The target is archaemetzincin, from Archaea.

Target sequence: MFLYLRPIGHIENTILSELIDPVNEAFGVLVKVDLPMDVPENAYDPGRGQYHSSKILEEMSETIPEDASHVLGITDVDLYVPQLNFVFGEASNKVAVISITRLRNEYYGLPKDYELFKNRIIKEAIHEIGHMFGFKHCPKKECVMHFSNSLEDTDTKSYRLCSKCQALF

Starting minibinder sequence: MTVSVAELRERLRALSEDEREEYLYELEEFYIENAEENDIYAVDGEFDEDEPVDLNGMSPEDFDQFVESVRREV

A model of the two together, with the target as the first chain:
Amino acid sequence: MFLYLRPIGHIENTILSELIDPVNEAFGVLVKVDLPMDVPENAYDPGRGQYHSSKILEEMSETIPEDASHVLGITDVDLYVPQLNFVFGEASNKVAVISITRLRNEYYGLPKDYELFKNRIIKEAIHEIGHMFGFKHCPKKECVMHFSNSLEDTDTKSYRLCSKCQALF
Amino acid sequence: MTVSVAELRERLRALSEDEREEYLYELEEFYIENAEENDIYAVDGEFDEDEPVDLNGMSPEDFDQFVESVRREV
Repeated sequence: MFLYLRPIGHIENTILSELIDPVNEAFGVLVKVDLPMDVPENAYDPGRGQYHSSKILEEMSETIPEDASHVLGITDVDLYVPQLNFVFGEASNKVAVISITRLRNEYYGLPKDYELFKNRIIKEAIHEIGHMFGFKHCPKKECVMHFSNSLEDTDTKSYRLCSKCQALF
Repeated sequence: MTVSVAELRERLRALSEDEREEYLYELEEFYIENAEENDIYAVDGEFDEDEPVDLNGMSPEDFDQFVESVRREV
């Protein structure tokens, strides 16, 4: 059984390859890269300029590989659910999705920083995969399972499970 | 129960620090007693502070995140 990384829309192969080792190290899982999926048109809200992440998860669920235990979608479109201004990611028990759009410094008019961008992507990916494995949010600010309501939350935490969370795995 | 982040912050700002802790404890107890069966979804992002949400329909993970969003500006 494999955890699949699925590009949703156009995603640079370097982003996908950078996730393989950190995810394997964090959860002890074999990782594969899936065939790309188009961003579902029915998820788009033109008033927000964003895509409904729950509808993306529904579409992902239609095409789960036979040897997949889990599928993590990676997209470069902005995501929402109705009660939030935006989401970094959303997870269910078998599929999850993250958006890299707001993880770039350029999104905020700041100088490009690829290392920061890469670290943010790894943190968000491991966080959503943790939900798929049944980890709850952790109160420790440095734990990867600490929630992210803002990018500051993401930048504060590491990409590692704390010792308490790791003992539960 | 349907409430927004802004509404709860307003209620908490009217309370002393000890009363805030008691209020949030009672809110958690209410959630535990009344939450619908929900075992599937976690979202990570920024709440719309003015949008009312149904607390009973939240997963435990989303409820914890909602409470933290309320706390941050109180």

All structures and binding effects described here are computed predictions, not measurements.

Should the E46P/F47Q variant be expected to bind worse than the starting design, our baseline? Yes, it is predicted to bind worse. These binder loop mutations remove a backbone NH and an aromatic ring. Neither design has a reliable placement on the target, so contacts cannot explain the difference.

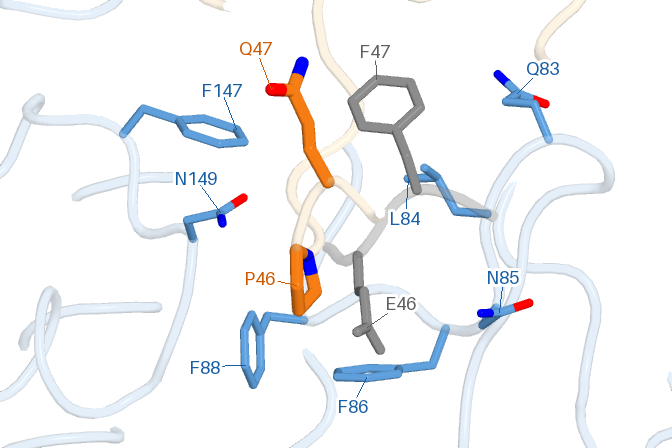
E46P/F47Q near target Asn85, Phe86 and Phe147, with old side chains gray, new ones orange and target residues blue. These views use one predicted model apiece and draw its polar contacts as dashes; the description keeps to bonds found in a majority of the models.

Is the D44H variant predicted to bind more tightly or more loosely than the baseline? More loosely. Histidine replaces an acid in the binder's first strand, but the binding mode remains uncertain, leaving no contacts to interpret.

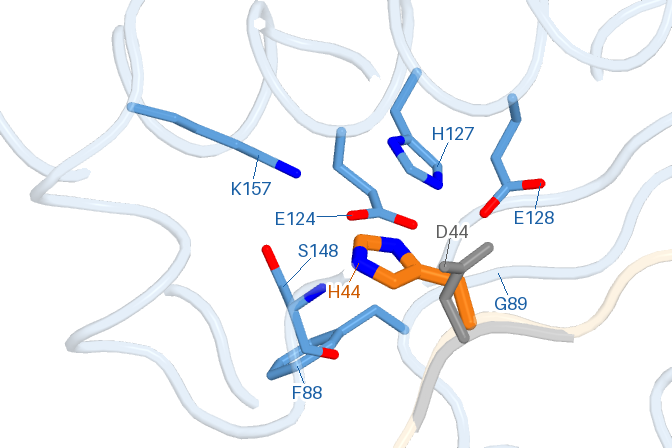
D44H with target Glu124, His127 and Glu128.

Does S69F sacrifice predicted binding strength? No, strength improves. A small polar residue in the binder's third helix becomes an aromatic ring, and the previously unsettled binder now rests Phe69 against target Asn149. The larger surface may help anchor it. S69F joins the baseline.

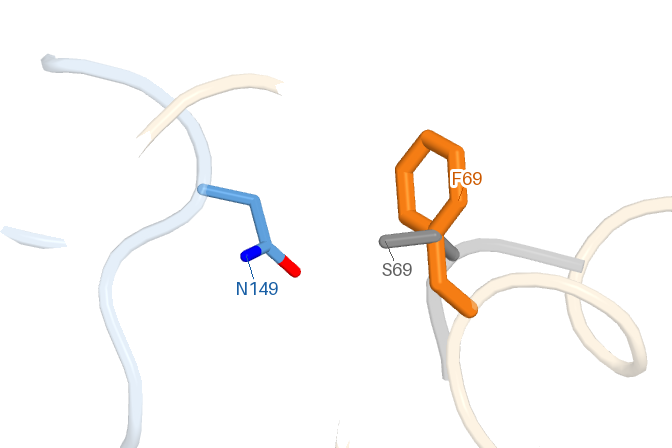
S69F beside target Asn149.

With Phe69 in place, should D44H bind worse than the baseline? No, this time it is predicted to bind better, and it is kept. Binder Asp44 pairs its backbone with target Phe88 and Gly89 and hydrogen-bonds to His127, His131 and His137, but sits near the like-charged Glu128. His44 keeps the pairing and the His127 bond, trading the other histidines for bonds to target Glu124, Glu128, Lys157 and the Ser148 backbone. Binder Phe47 also gains contact with target Phe147, while Val43 and Gly45 lose some contacts. Relief of repulsion plausibly helps, though perhaps only once the binder is seated, given the earlier result.

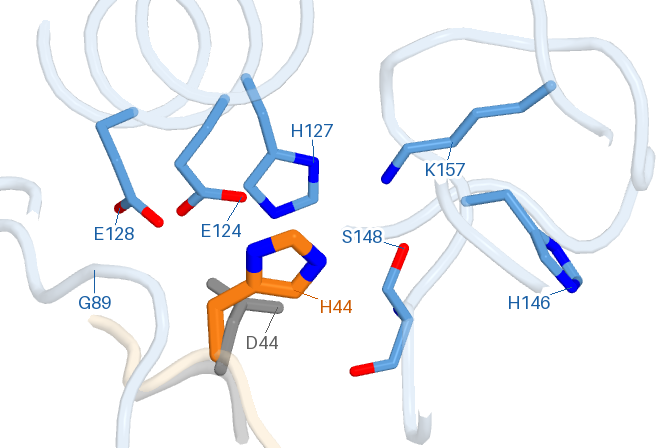
D44H among target Glu124, His127, Glu128, Ser148 and Lys157.

Does E51K make modelled binding tighter or looser? Much looser. This binder loop position only grazes target Pro82 with either charge. Binder His44 loses its hydrogen bond to target His127, suggesting an indirect effect, but the contacts hardly explain so large a drop.

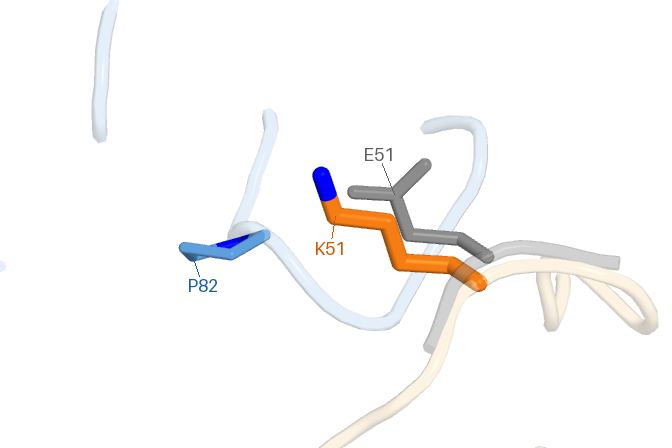
E51K beside target Pro82.

Does V43N/E46I cost binding strength? Yes, the predicted loss is large, and the binder no longer docks convincingly. Its strand residue Val43 packs against target Val81, Leu84 and Glu90, a largely nonpolar patch that probably suits asparagine poorly. Its loop residue Glu46 pairs with the backbone of target Asn85 and Phe86 and also hydrogen-bonds to Asn85, which isoleucine's side chain cannot do. Either mutation could be responsible.

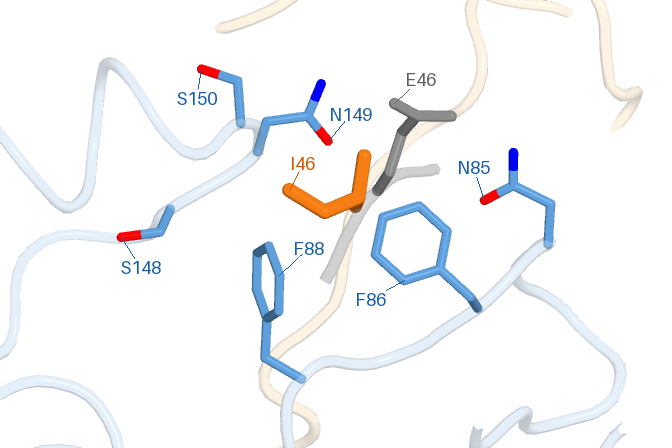
E46I near target Asn85, Phe86 and Asn149.

Should we expect Y41E/G45R to bind worse than the baseline? Yes, far worse, with no dependable predicted placement. Binder Tyr41 leans on target Ser92, while Gly45 lies close to target Leu84, Phe86, Val87, Phe88 and Phe147. Arginine may not fit there, although the new acid at 41 could also contribute.

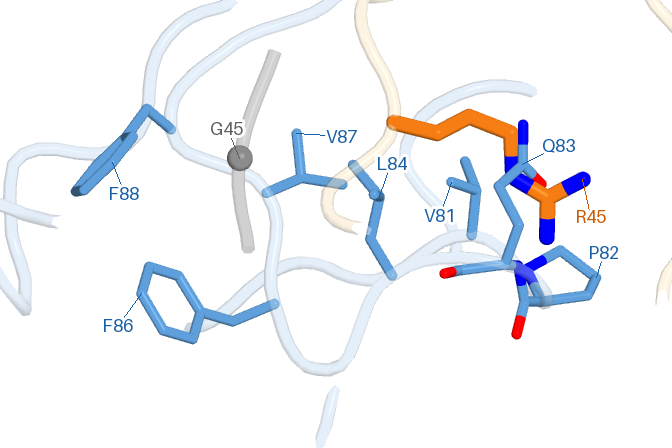
G45R laid onto the earlier design's pose, near target Leu84, Phe86, Val87 and Phe88.

Would the F69L variant bind more tightly or more loosely? Far more loosely, by prediction, and its position becomes uncertain. Binder Phe69 only brushes target Asn149 in this baseline, so the contact alone seems too small to explain this. Since serine also fares worse, the ring may help support the binder's bound shape.

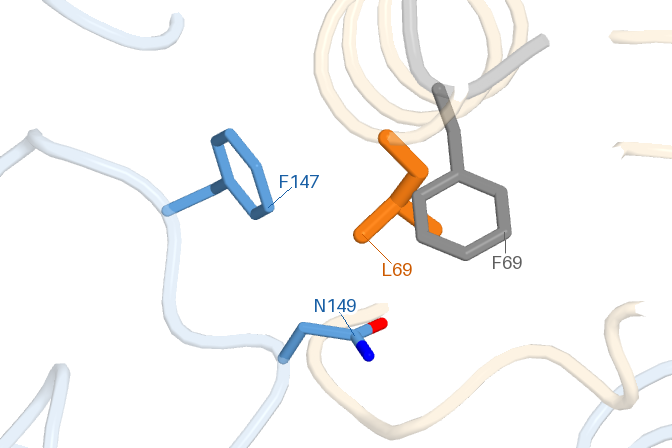
F69L near target Phe147 and Asn149.

Is computed binding strength given up with V53I? Yes, a great deal. Both side chains pack against target Gln83 from a binder loop, but binder His44 again loses its bond to target His127. The added bulk might shift the binder; the contacts leave the size of the loss unexplained.

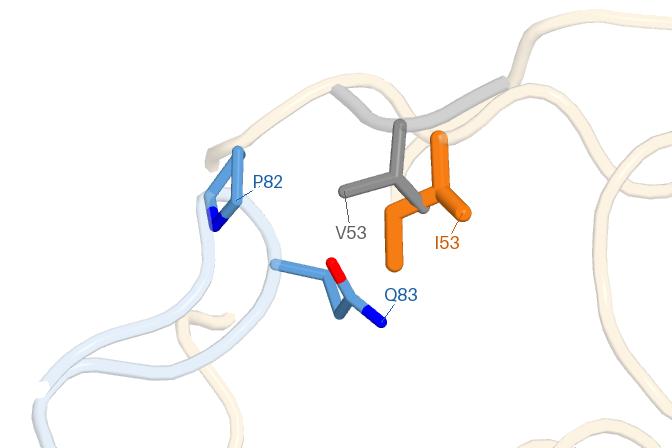
V53I beside target Pro82 and Gln83.

Should E51I be expected to fall short of the baseline? Yes, it is predicted to bind worse. Isoleucine, like glutamate, scarcely reaches target Pro82. Binder Glu46 gains packing on target Asn85, but Tyr41 leaves target Ser92 and His44 loses its His127 bond. With both lysine and isoleucine faring worse, the acid may matter indirectly.

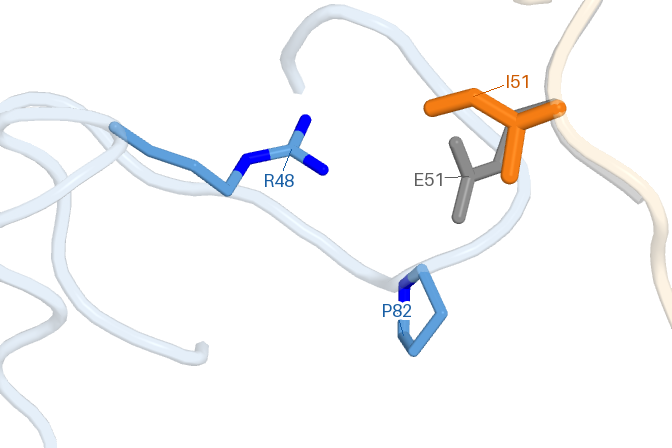
E51I with target Arg48 and Pro82.

Does D48Q/V53M tighten or loosen predicted binding? It loosens it greatly, and no clear binding mode remains. Binder Asp48 makes a backbone hydrogen bond with target Gln83 and packs on Asn85, while Val53 rests on Gln83. Longer side chains may crowd this target loop, but their effects cannot be separated.

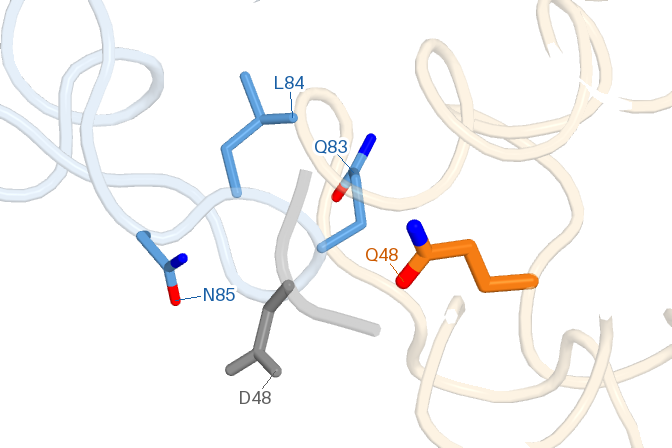
D48Q laid onto the earlier design's pose, beside target Gln83, Leu84 and Asn85.

Does F47Y/D62N sacrifice modelled strength? Yes, it does. Binder Phe47 packs against target Leu84 and Phe147, with backbone hydrogen bonds to Asn85 and Asn149; Tyr47 keeps only the Leu84 contact. In the third helix, Asn62 loses a faint touch on target Gln83. Binder His44 also loses its hold on target His127, and a new salt bridge from binder Glu61 to target Lys136 does not compensate. The hydroxyl may be unwelcome among nonpolar neighbours, though it is not tested alone.

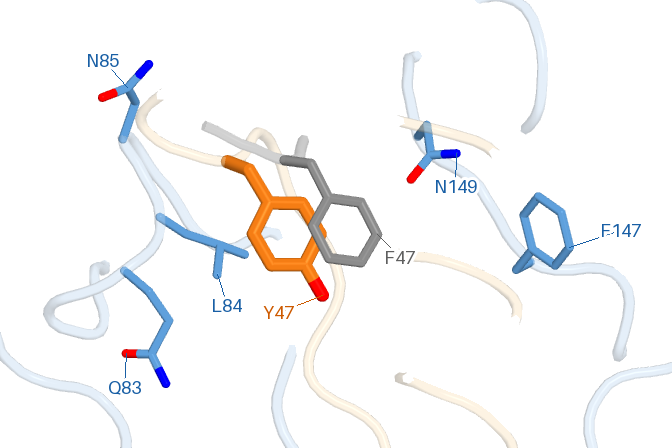
F47Y near target Leu84, Asn85, Phe147 and Asn149.

Should the Y41T/D48N variant bind worse than the baseline? No, it is predicted to bind better, and both mutations are carried forward. Binder Thr41 only skims target Ser92, where tyrosine packed. Binder Asn48 keeps aspartate's contacts and adds a hydrogen bond to target Asn85. An amide of the same length, able to donate as well as accept, is a plausible reason, but Thr41 may share the credit.

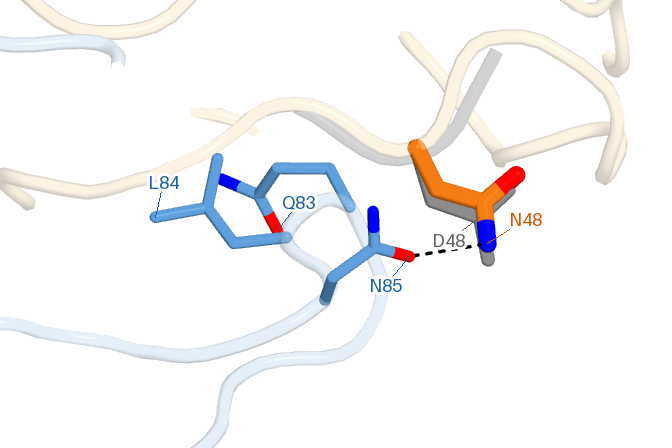
D48N beside target Gln83, Leu84 and Asn85.

Is G45R/Q65A expected to bind more tightly or more loosely? Far more loosely, with no settled placement. Arginine again enters the close quarters around binder Gly45. In the third helix, alanine cannot reproduce Gln65's hydrogen bond to target His137 or its packing on Phe147. Both Arg45 variants fare badly, which suggests crowding, but each carries another mutation.

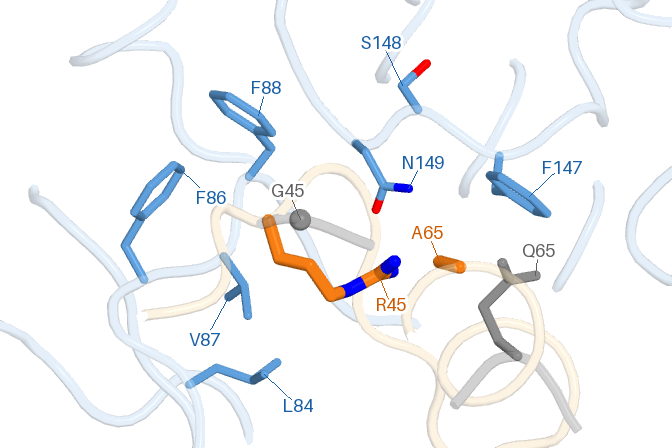
G45R/Q65A with target Leu84, Phe86, Phe88 and Phe147.

Does M58H/Q65F give up predicted strength? Yes, a large amount, and the docking becomes unreliable. Binder Met58, a flexible loop side chain resting on target Gln83, becomes a rigid polar ring. Phe65, like alanine, cannot hydrogen-bond to target His137. That shared loss may matter, though His58 could also be at fault.

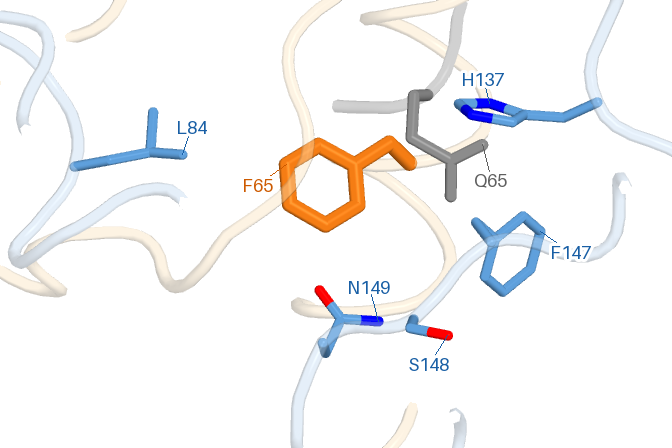
Q65F near target His137 and Phe147.

Should V53I/R72Y bind worse than the baseline? No, it is predicted to bind about as well, and the baseline stays. Binder Ile53 packs on target Gln83 as valine does. In the third helix, Arg72 just reaches target Asn149, whereas Tyr72 makes no lasting contact. The earlier penalty for V53I thus seems to depend on context, whether Tyr72 or the intervening Y41T/D48N.

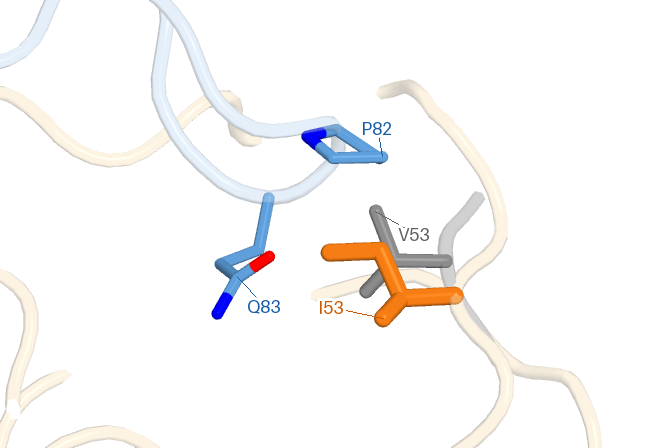
V53I with target Pro82 and Gln83.

Does the E46Q/E61Q variant bind more tightly or more loosely in the model? More tightly, so both mutations are kept. Binder Gln46 retains glutamate's hydrogen bonds to target Asn85 and Phe86 and its packing on Phe86 and Asn149. In the third helix, Gln61 stays against target Lys136 but loses glutamate's contacts with His137. These contacts do not explain the gain; removing negative charge from a very acidic binder may help.

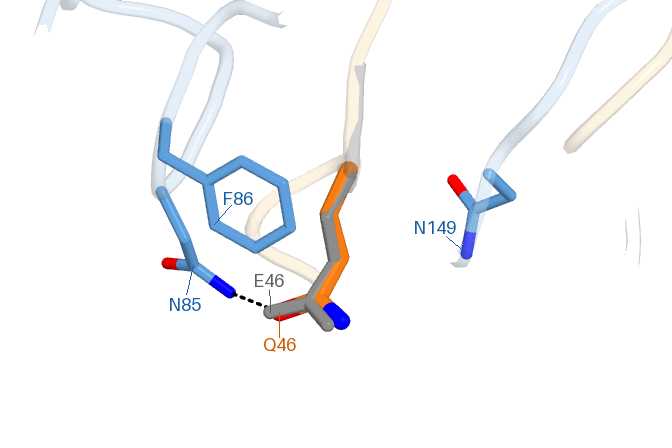
E46Q beside target Asn85, Phe86 and Asn149.

The best design overall combines Y41T/D44H/E46Q/D48N/E61Q/S69F. It is predicted to bind far better than the start, with a confidently modelled interface.

Final sequence: MTVSVAELRERLRALSEDEREEYLYELEEFYIENAEENDITAVHGQFNEDEPVDLNGMSPQDFDQFVEFVRREV

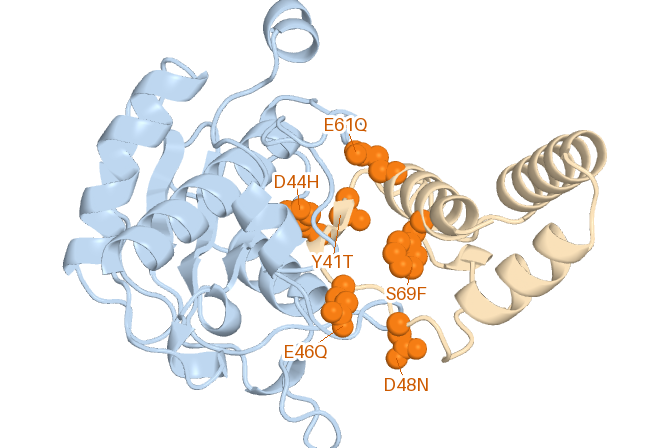
The final complex, with the target pale blue, the binder pale orange and side chains that differ from the start as orange spheres.

The predictions favor a binder that runs its backbone along the target's Gln83 to Ala91 stretch, hydrogen-bonding through binder Ala42, His44, Gln46 and Asn48. The best-supported side chains, each tested singly, are Phe69 by target Asn149 and, once that ring is present, His44 facing target Glu124 and Glu128. The latter's hydrogen bond to target His127 disappears in several weaker variants, but the final design lacks it too, so it seems dispensable.

Evidence from paired mutations is less certain. It favors nonpolar binder Val43 and Phe47 against target Leu84 and its neighbours, tiny Gly45 between them, and Gln65 reaching target His137. Amides of unchanged length suit binder positions 46, 48 and 61, while Val53 and Met58 cover target Gln83. The predictions argue against bulk at 45, added polarity at 43 or 47, and losing the ring at 69. They also discourage removing acids indiscriminately: both replacements of binder Glu51 weaken modelled binding, although it hardly meets the target.